# Reshaping an antibody against a Flavobacteriaceae acyl-CoA-binding protein

The surface this antibody covers on the acyl-CoA-binding protein from Flavobacteriaceae spans several helices and their neighboring loops, mixing hydrophobic side chains with charged and polar ones. None of these antibodies was made or assayed, so all structures and outcomes are predictions.

Target sequence: MNRAFDEAVRLASNTAKKLPPDIRLALYARYKHATQRNHIVAFDQLADNDLRGAFKYNAMIQVRGLSITEAKVEYIDLVNMHIRD

Starting antibody Fv: VH: DVQLQESGPSLVKPSQTLSLTCSVTGDSITSGSWSWIRKFPGNRLEYMGYVDDSGDPYYNPSLKSRISITRDTSKNQYYLDLNSVTTEDTATYYCANYFLQYWGQGTLVTVSA VL: DIVLTQSPATLSVTPGNSVSLSCRASQSVIIFLHWYQQKSHESPRLLIKYASQLESGIPSRFRGRGRGTRFRLSINSVETEDFGMYFCQQSVTLSKTFGGGTKLEIK

The prefixes H: and L: mark the antibody's heavy and light chains, and residues without a prefix belong to the target. Numbering is sequential along each chain. Each round was compared with the reference, meaning the best design up to that point.

## Round 1

Arginine in place of H:Ser31, leucine in place of H:Tyr50, phenylalanine in place of H:Tyr98 and threonine in place of L:Ile31 were together predicted to bind worse. The starting design remained the reference.

H:Phe98 still lay against Pro21 and Asp22 and also reached Phe55, but without a hydroxyl it lost the hydrogen bond to Asp22. L:Ser91 lost its bond to Asp22 too, and L:Thr31 gave up the contact with Gln62. In return, H:Arg31 made a backbone hydrogen bond with Arg52 and H:Leu50 settled against Pro21. Depriving Asp22 of partners may have been costly, though no single change could be blamed.

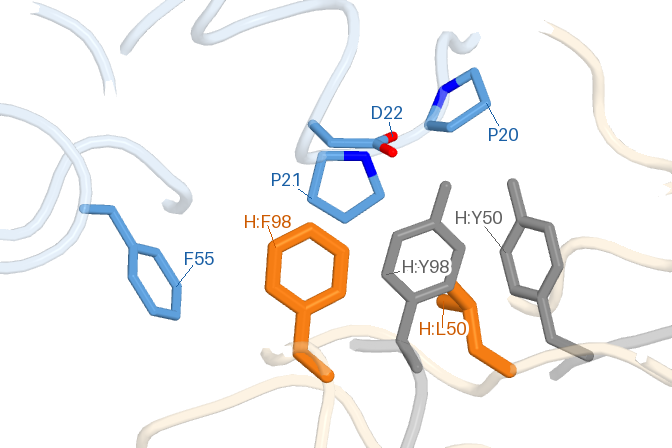
Phenylalanine in place of H:Tyr98 and leucine in place of H:Tyr50 near Pro20, Pro21, Asp22 and Phe55, with old side chains gray, new ones orange and target residues blue. Dashes in these pictures mark polar contacts in a single prediction; only those that persist from model to model count as bonds in the text.

## Round 2

With only phenylalanine in place of H:Tyr50, computed binding went down, and the change was dropped. This CDR-H2 tyrosine had merely grazed Pro20 and Pro21. Phenylalanine sat more closely against Pro20, but H:Phe99 lost its contact with Asp22, suggesting that a local gain had disturbed the fit nearby.

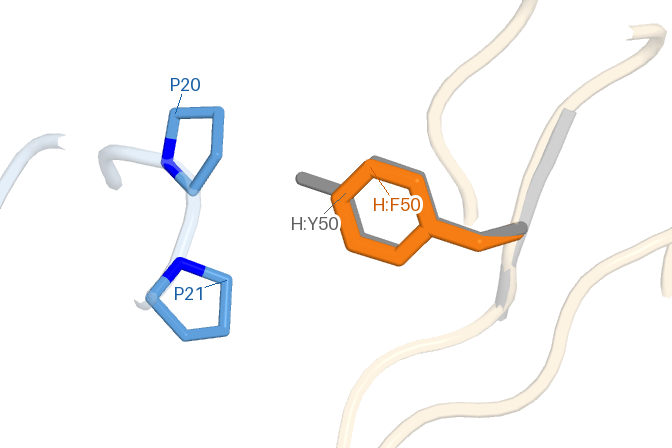
Phenylalanine in place of H:Tyr50, beside Pro20 and Pro21.

## Round 3

Methionine in place of L:Phe32 was favored by the calculation, and this design became the reference. The CDR-L1 ring had rested against Ile23, Ala26 and Leu78, whereas methionine touched Asp22 and Ala26. Elsewhere, H:Asp53 gained a hydrogen bond to the Asn49 backbone. A slimmer, nonaromatic side chain may have let the antibody seat more comfortably against the helix.

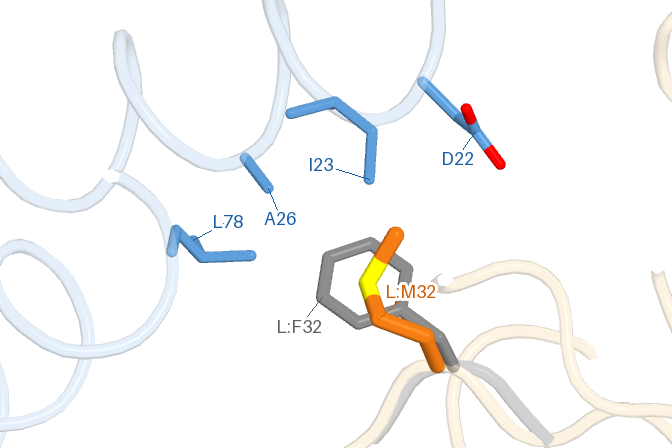
Methionine in place of L:Phe32, with Asp22, Ile23, Ala26 and Leu78.

## Round 4

The design with arginine in place of H:Ser54 was predicted to bind worse and was set aside. The CDR-H2 serine had formed a hydrogen bond with Lys18, while arginine found no lasting partner. A positive side chain was probably a poor neighbor for the lysine.

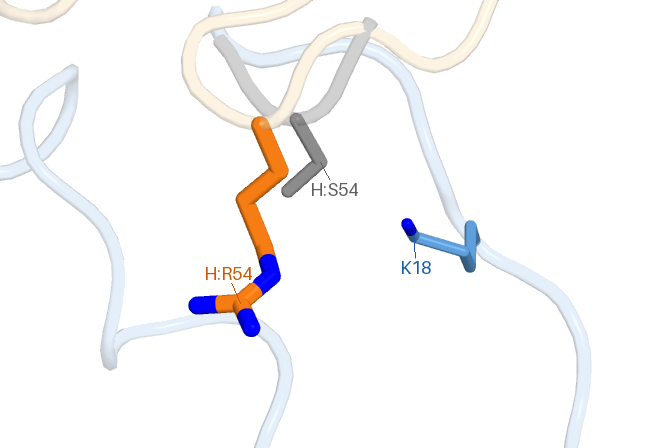
Arginine in place of H:Ser54, near Lys18.

## Round 5

Glutamate in place of H:Tyr58 lowered computed binding, so tyrosine stayed. Both side chains only brushed Lys18, and the new negative charge formed no salt bridge. The losses appeared in neighboring CDR-H1, where hydrogen bonds from H:Thr30 to Asn49 and from H:Ser33 to Asp50 disappeared, pointing to an indirect effect on loop placement.

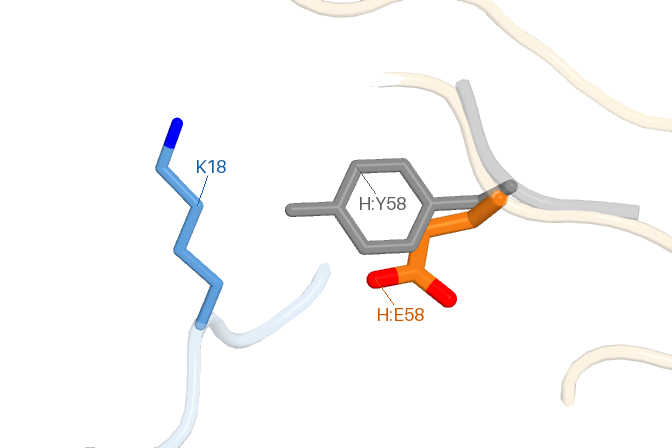
Glutamate in place of H:Tyr58, near Lys18.

## Round 6

Aspartate in place of H:Gly32 was strongly disfavored by the calculation and was discarded. Glycine had lightly touched Asn49 and Asp50. Aspartate held no contact, and the flanking H:Thr30 and H:Ser33 lost their hydrogen bonds to those residues. Added bulk, or negative charge near Asp50, may have pushed CDR-H1 away.

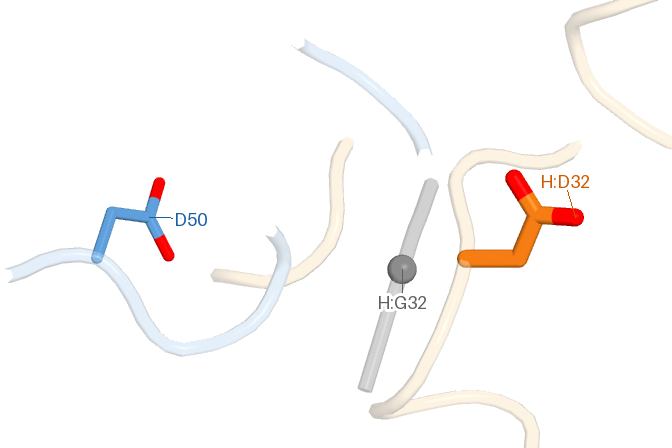
Aspartate in place of H:Gly32, near Asp50.

## Round 7

Computed binding fell sharply with serine in place of H:Asp52 and alanine in place of L:Ser28, and neither was kept. The salt bridge from H:Asp52 to Lys18 vanished, along with the hydrogen bond from H:Ser54 to the same lysine. L:Ala28 skimmed Met81 just as serine had. The lost charge pairing was the likelier cause, although the changes were not tried separately.

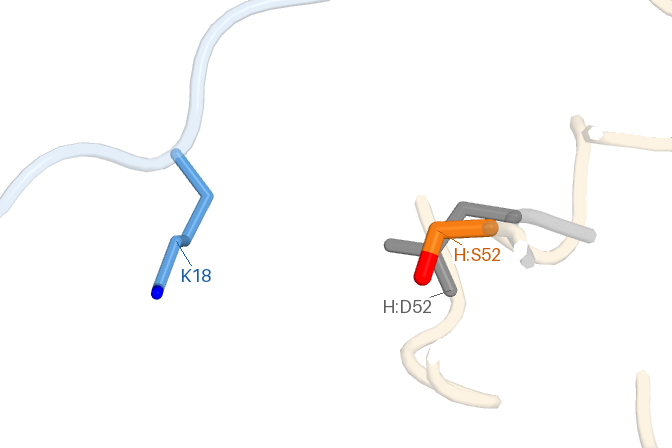
Serine in place of H:Asp52, near Lys18.

## Round 8

With arginine in place of L:Ile30, the antibody was predicted to bind far worse, and the reference stood. The CDR-L1 isoleucine had nestled against Glu74 and Leu78. Arginine might seem a natural partner for the glutamate, but its placement could not be modelled reliably, so no new contacts explained the result.

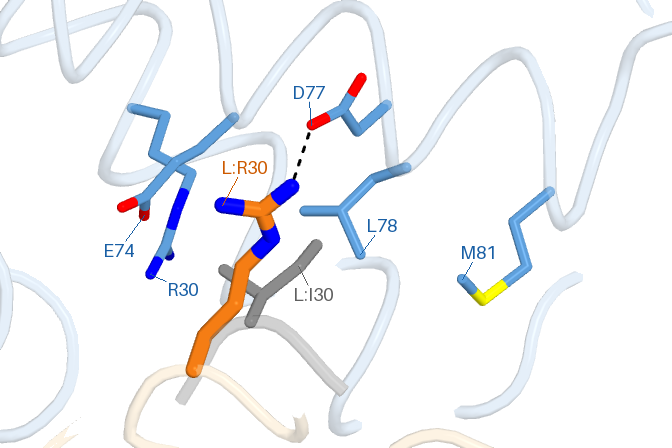
Arginine in place of L:Ile30, with Arg30, Glu74, Asp77, Leu78 and Met81 of the target.

## Round 9

The calculation disfavored glycine in place of H:Ser33 combined with phenylalanine in place of L:Tyr50, and both were dropped. Serine had held Asp50 through backbone and side-chain hydrogen bonds, and glycine kept neither. In CDR-L2, phenylalanine retained the tyrosine's contact with Asp22 but lost Gln62. Each change removed a hydroxyl near a polar target residue, so either could have contributed.

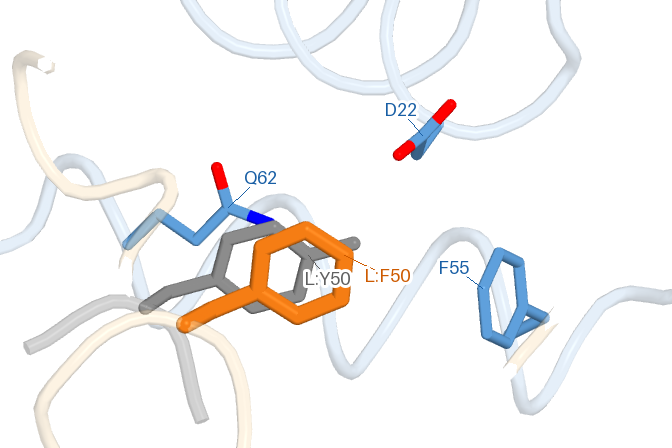
Phenylalanine in place of L:Tyr50, with Asp22, Phe55 and Gln62.

## Round 10

Lysine in place of H:Asp53 and tyrosine in place of L:Ile30 sent computed binding far down, leaving the reference unchanged. Tyrosine preserved the packing against Glu74 and Leu78 and added a hydrogen bond to Asp77. Lysine, however, lost the bond to the Asn49 backbone and sat near the positive Arg52, while CDR-H1 lost its bonds to Asn49 and Asp50. The visible damage lay on the heavy-chain side, though that did not clear the tyrosine.

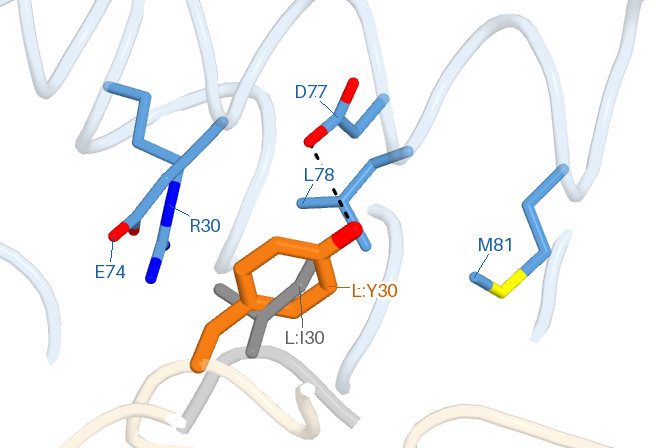
Tyrosine in place of L:Ile30, with Glu74, Asp77, Leu78 and Met81.

## Round 11

A design carrying phenylalanine in place of H:Tyr58 and arginine in place of L:Gln53 was predicted to bind worse and went no further. Phenylalanine made firmer contact with Lys18. In CDR-L2, arginine stayed against Ile61 but lost the glutamine's hydrogen bond to the Asn58 backbone, which may have outweighed the added packing.

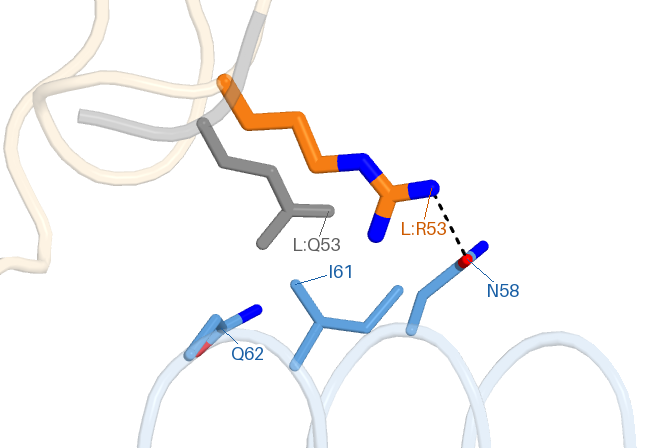
Arginine in place of L:Gln53, with Asn58, Ile61 and Gln62.

## Round 12

Asparagine in place of H:Asp53 was heavily disfavored by the calculation, so aspartate remained. The aspartate had sat close to the like-charged Asp48 while hydrogen bonding to the Asn49 backbone. Asparagine rested against Asp48 without that bond. The carboxylate was apparently worth more than the repulsion cost, a reason to check what else a charge does before removing it.

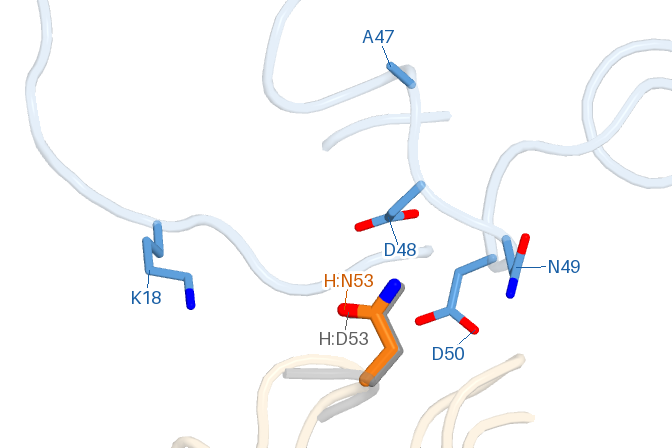
Asparagine in place of H:Asp53, with Lys18, Asp48, Asn49 and Asp50.

## Round 13

Computed binding dropped steeply with proline in place of H:Tyr58 and phenylalanine in place of L:Ile31, and the pair was discarded. Proline lost the faint contact with Lys18, and H:Asp53 lost its bond to Asn49. L:Phe31 left Gln62 for the target's Arg30, Glu74 and Leu78, while L:Ile30 came away from Glu74. Proline may have distorted CDR-H2, or the large ring may have crowded its neighbor.

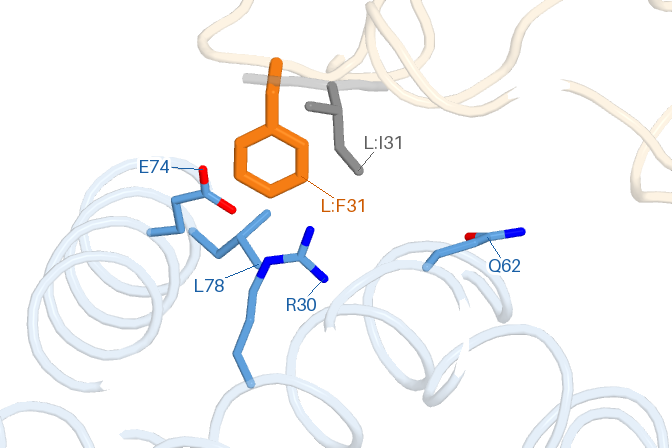
Phenylalanine in place of L:Ile31, with Arg30, Gln62, Glu74 and Leu78.

## Round 14

Threonine in place of H:Gly32 together with glutamate in place of L:Gln53 was predicted to bind worse, and neither was retained. Threonine made no stable contact, and H:Ser33 lost its backbone hydrogen bond with Asp50. Glutamate only grazed Asn58 and Gln62, giving up the bond to Asn58 and the packing against Ile61. These losses echoed rounds 6 and 11, but their effects could not be separated.

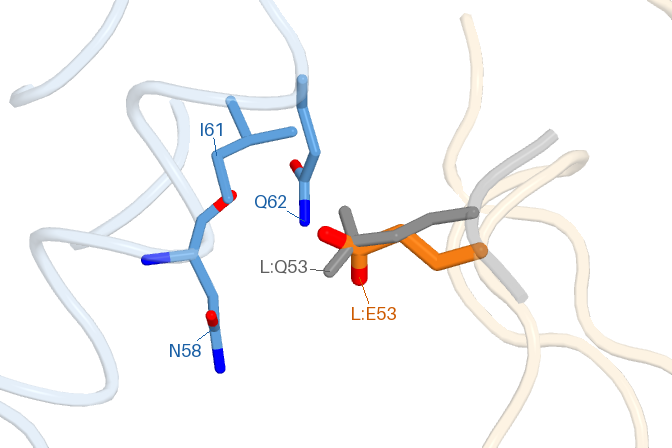
Glutamate in place of L:Gln53, with Asn58, Ile61 and Gln62.

## Round 15

With valine in place of L:Ile31 and isoleucine in place of L:Val92, computed binding went up, and both entered the reference. The smaller L:Val31 still reached Gln62. In CDR-L3, L:Ile92 kept the contact with Met81 and the backbone hydrogen bond with His82 while extending to Leu78. The framework residue L:Arg67 also gained a bond to the Gln62 backbone and a contact with Leu66. Fuller coverage of the hydrophobic patch plausibly helped, though the credit belonged to the pair.

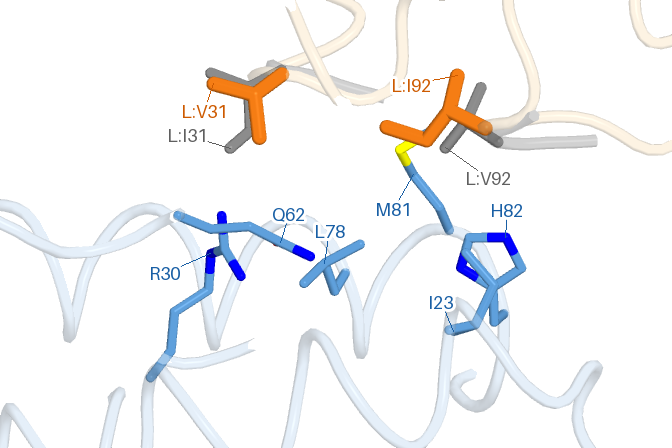
Isoleucine in place of L:Val92 and valine in place of L:Ile31, with Gln62, Leu78, Met81 and His82.

## Round 16

Serine in place of H:Gly32, aspartate in place of H:Ser54, proline in place of H:Gln101 and leucine in place of L:Met32 were jointly favored by the calculation. All four were carried into the reference.

H:Asp54 turned the hydrogen bond with Lys18 into a salt bridge, an appealing explanation given that the opposite charge had fared worse in round 4. H:Ser32 and H:Pro101, like their predecessors, held no stable target contact. L:Leu32 traded packing against Ala26 for light touches on Asp22, Ile23, Ala26 and Gln62. Meanwhile H:Phe99 gained Pro21 and L:Tyr50 lost Asp22. The share of each change remained unknown.

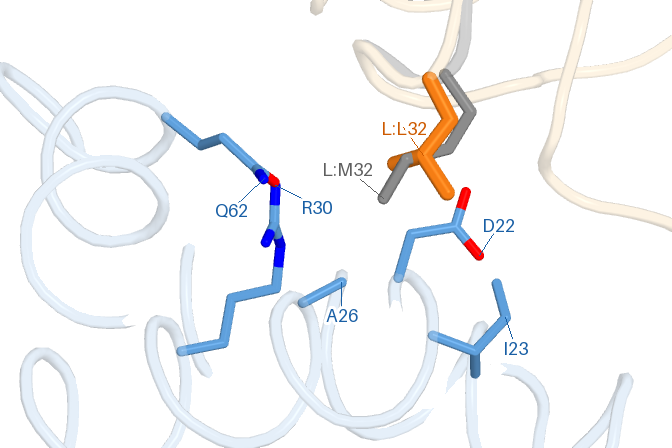
Leucine in place of L:Met32, with Asp22, Ile23, Ala26 and Gln62.

## Round 17

Proline in place of H:Tyr98 and tyrosine in place of H:Phe99 were predicted to bind far worse and were rejected. In CDR-H3, H:Tyr98 had covered Pro21 and Asp22 and hydrogen bonded to the latter, all of which proline lost. H:Phe99 had lain against Pro21, Asp22, Leu25 and Phe55, whereas tyrosine scarcely reached Asp22. Proline may have reshaped the loop, and the added hydroxyl may have suited the largely hydrophobic site poorly.

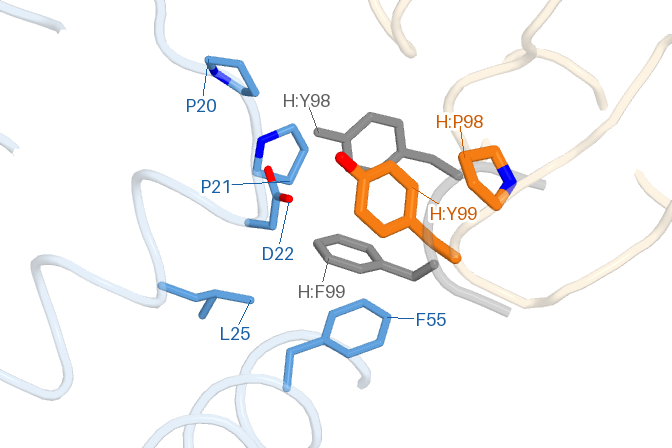
Tyrosine in place of H:Phe99 and proline in place of H:Tyr98, with Pro21, Asp22, Leu25 and Phe55.

## The final design

The best design was the reference from round 16: VH: DVQLQESGPSLVKPSQTLSLTCSVTGDSITSSSWSWIRKFPGNRLEYMGYVDDDGDPYYNPSLKSRISITRDTSKNQYYLDLNSVTTEDTATYYCANYFLPYWGQGTLVTVSA VL: DIVLTQSPATLSVTPGNSVSLSCRASQSVIVLLHWYQQKSHESPRLLIKYASQLESGIPSRFRGRGRGTRFRLSINSVETEDFGMYFCQQSITLSKTFGGGTKLEIK

It differed from the start by H:Ser32, H:Asp54, H:Pro101, L:Val31, L:Leu32 and L:Ile92. It was predicted to bind far better than the starting antibody, and its interface was modelled with confidence.

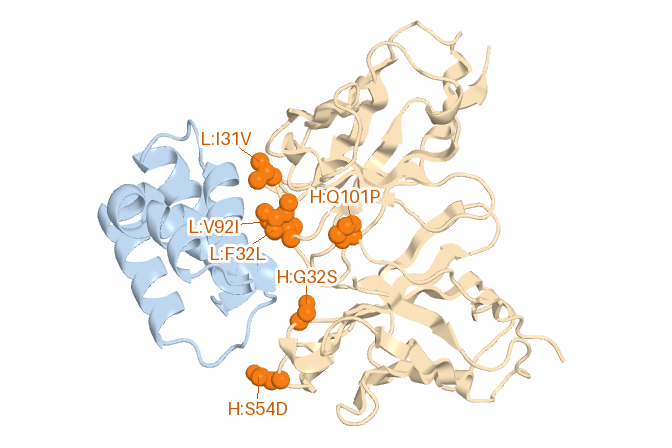
The whole final complex, with the target pale blue, the antibody pale orange and side chains that differ from the start as orange spheres.

## What this target wants from a binder

The predictions favored an acidic CDR-H2 facing Lys18, which ended with salt bridges to H:Asp52, H:Asp54 and H:Asp56. They also favored keeping H:Asp53. Around Pro21 and Asp22, the preferred designs combined aromatic packing from H:Tyr50, H:Tyr98 and H:Phe99 with polar partners for Asp22: hydrogen bonds from H:Tyr98 and L:Ser91 and, in the final model, a salt bridge from L:Lys96.

On the light chain, the calculation favored moderately sized aliphatic residues: L:Ile30 against Glu74 and Leu78, L:Val31 against Gln62, L:Ile92 against Leu78 and Met81, and methionine or leucine in place of L:Phe32. L:Gln53 against Ile61 and the salt bridge from L:Arg67 to Glu74 extended that surface.

Computed binding went down in designs that removed acids or added bases in CDR-H2, replaced H:Tyr58 or the CDR-H3 aromatics, put large side chains in place of L:Ile30 or L:Ile31, or put aspartate or threonine in place of H:Gly32. Several of these preferences came only from combined changes, making them less certain than those tried alone.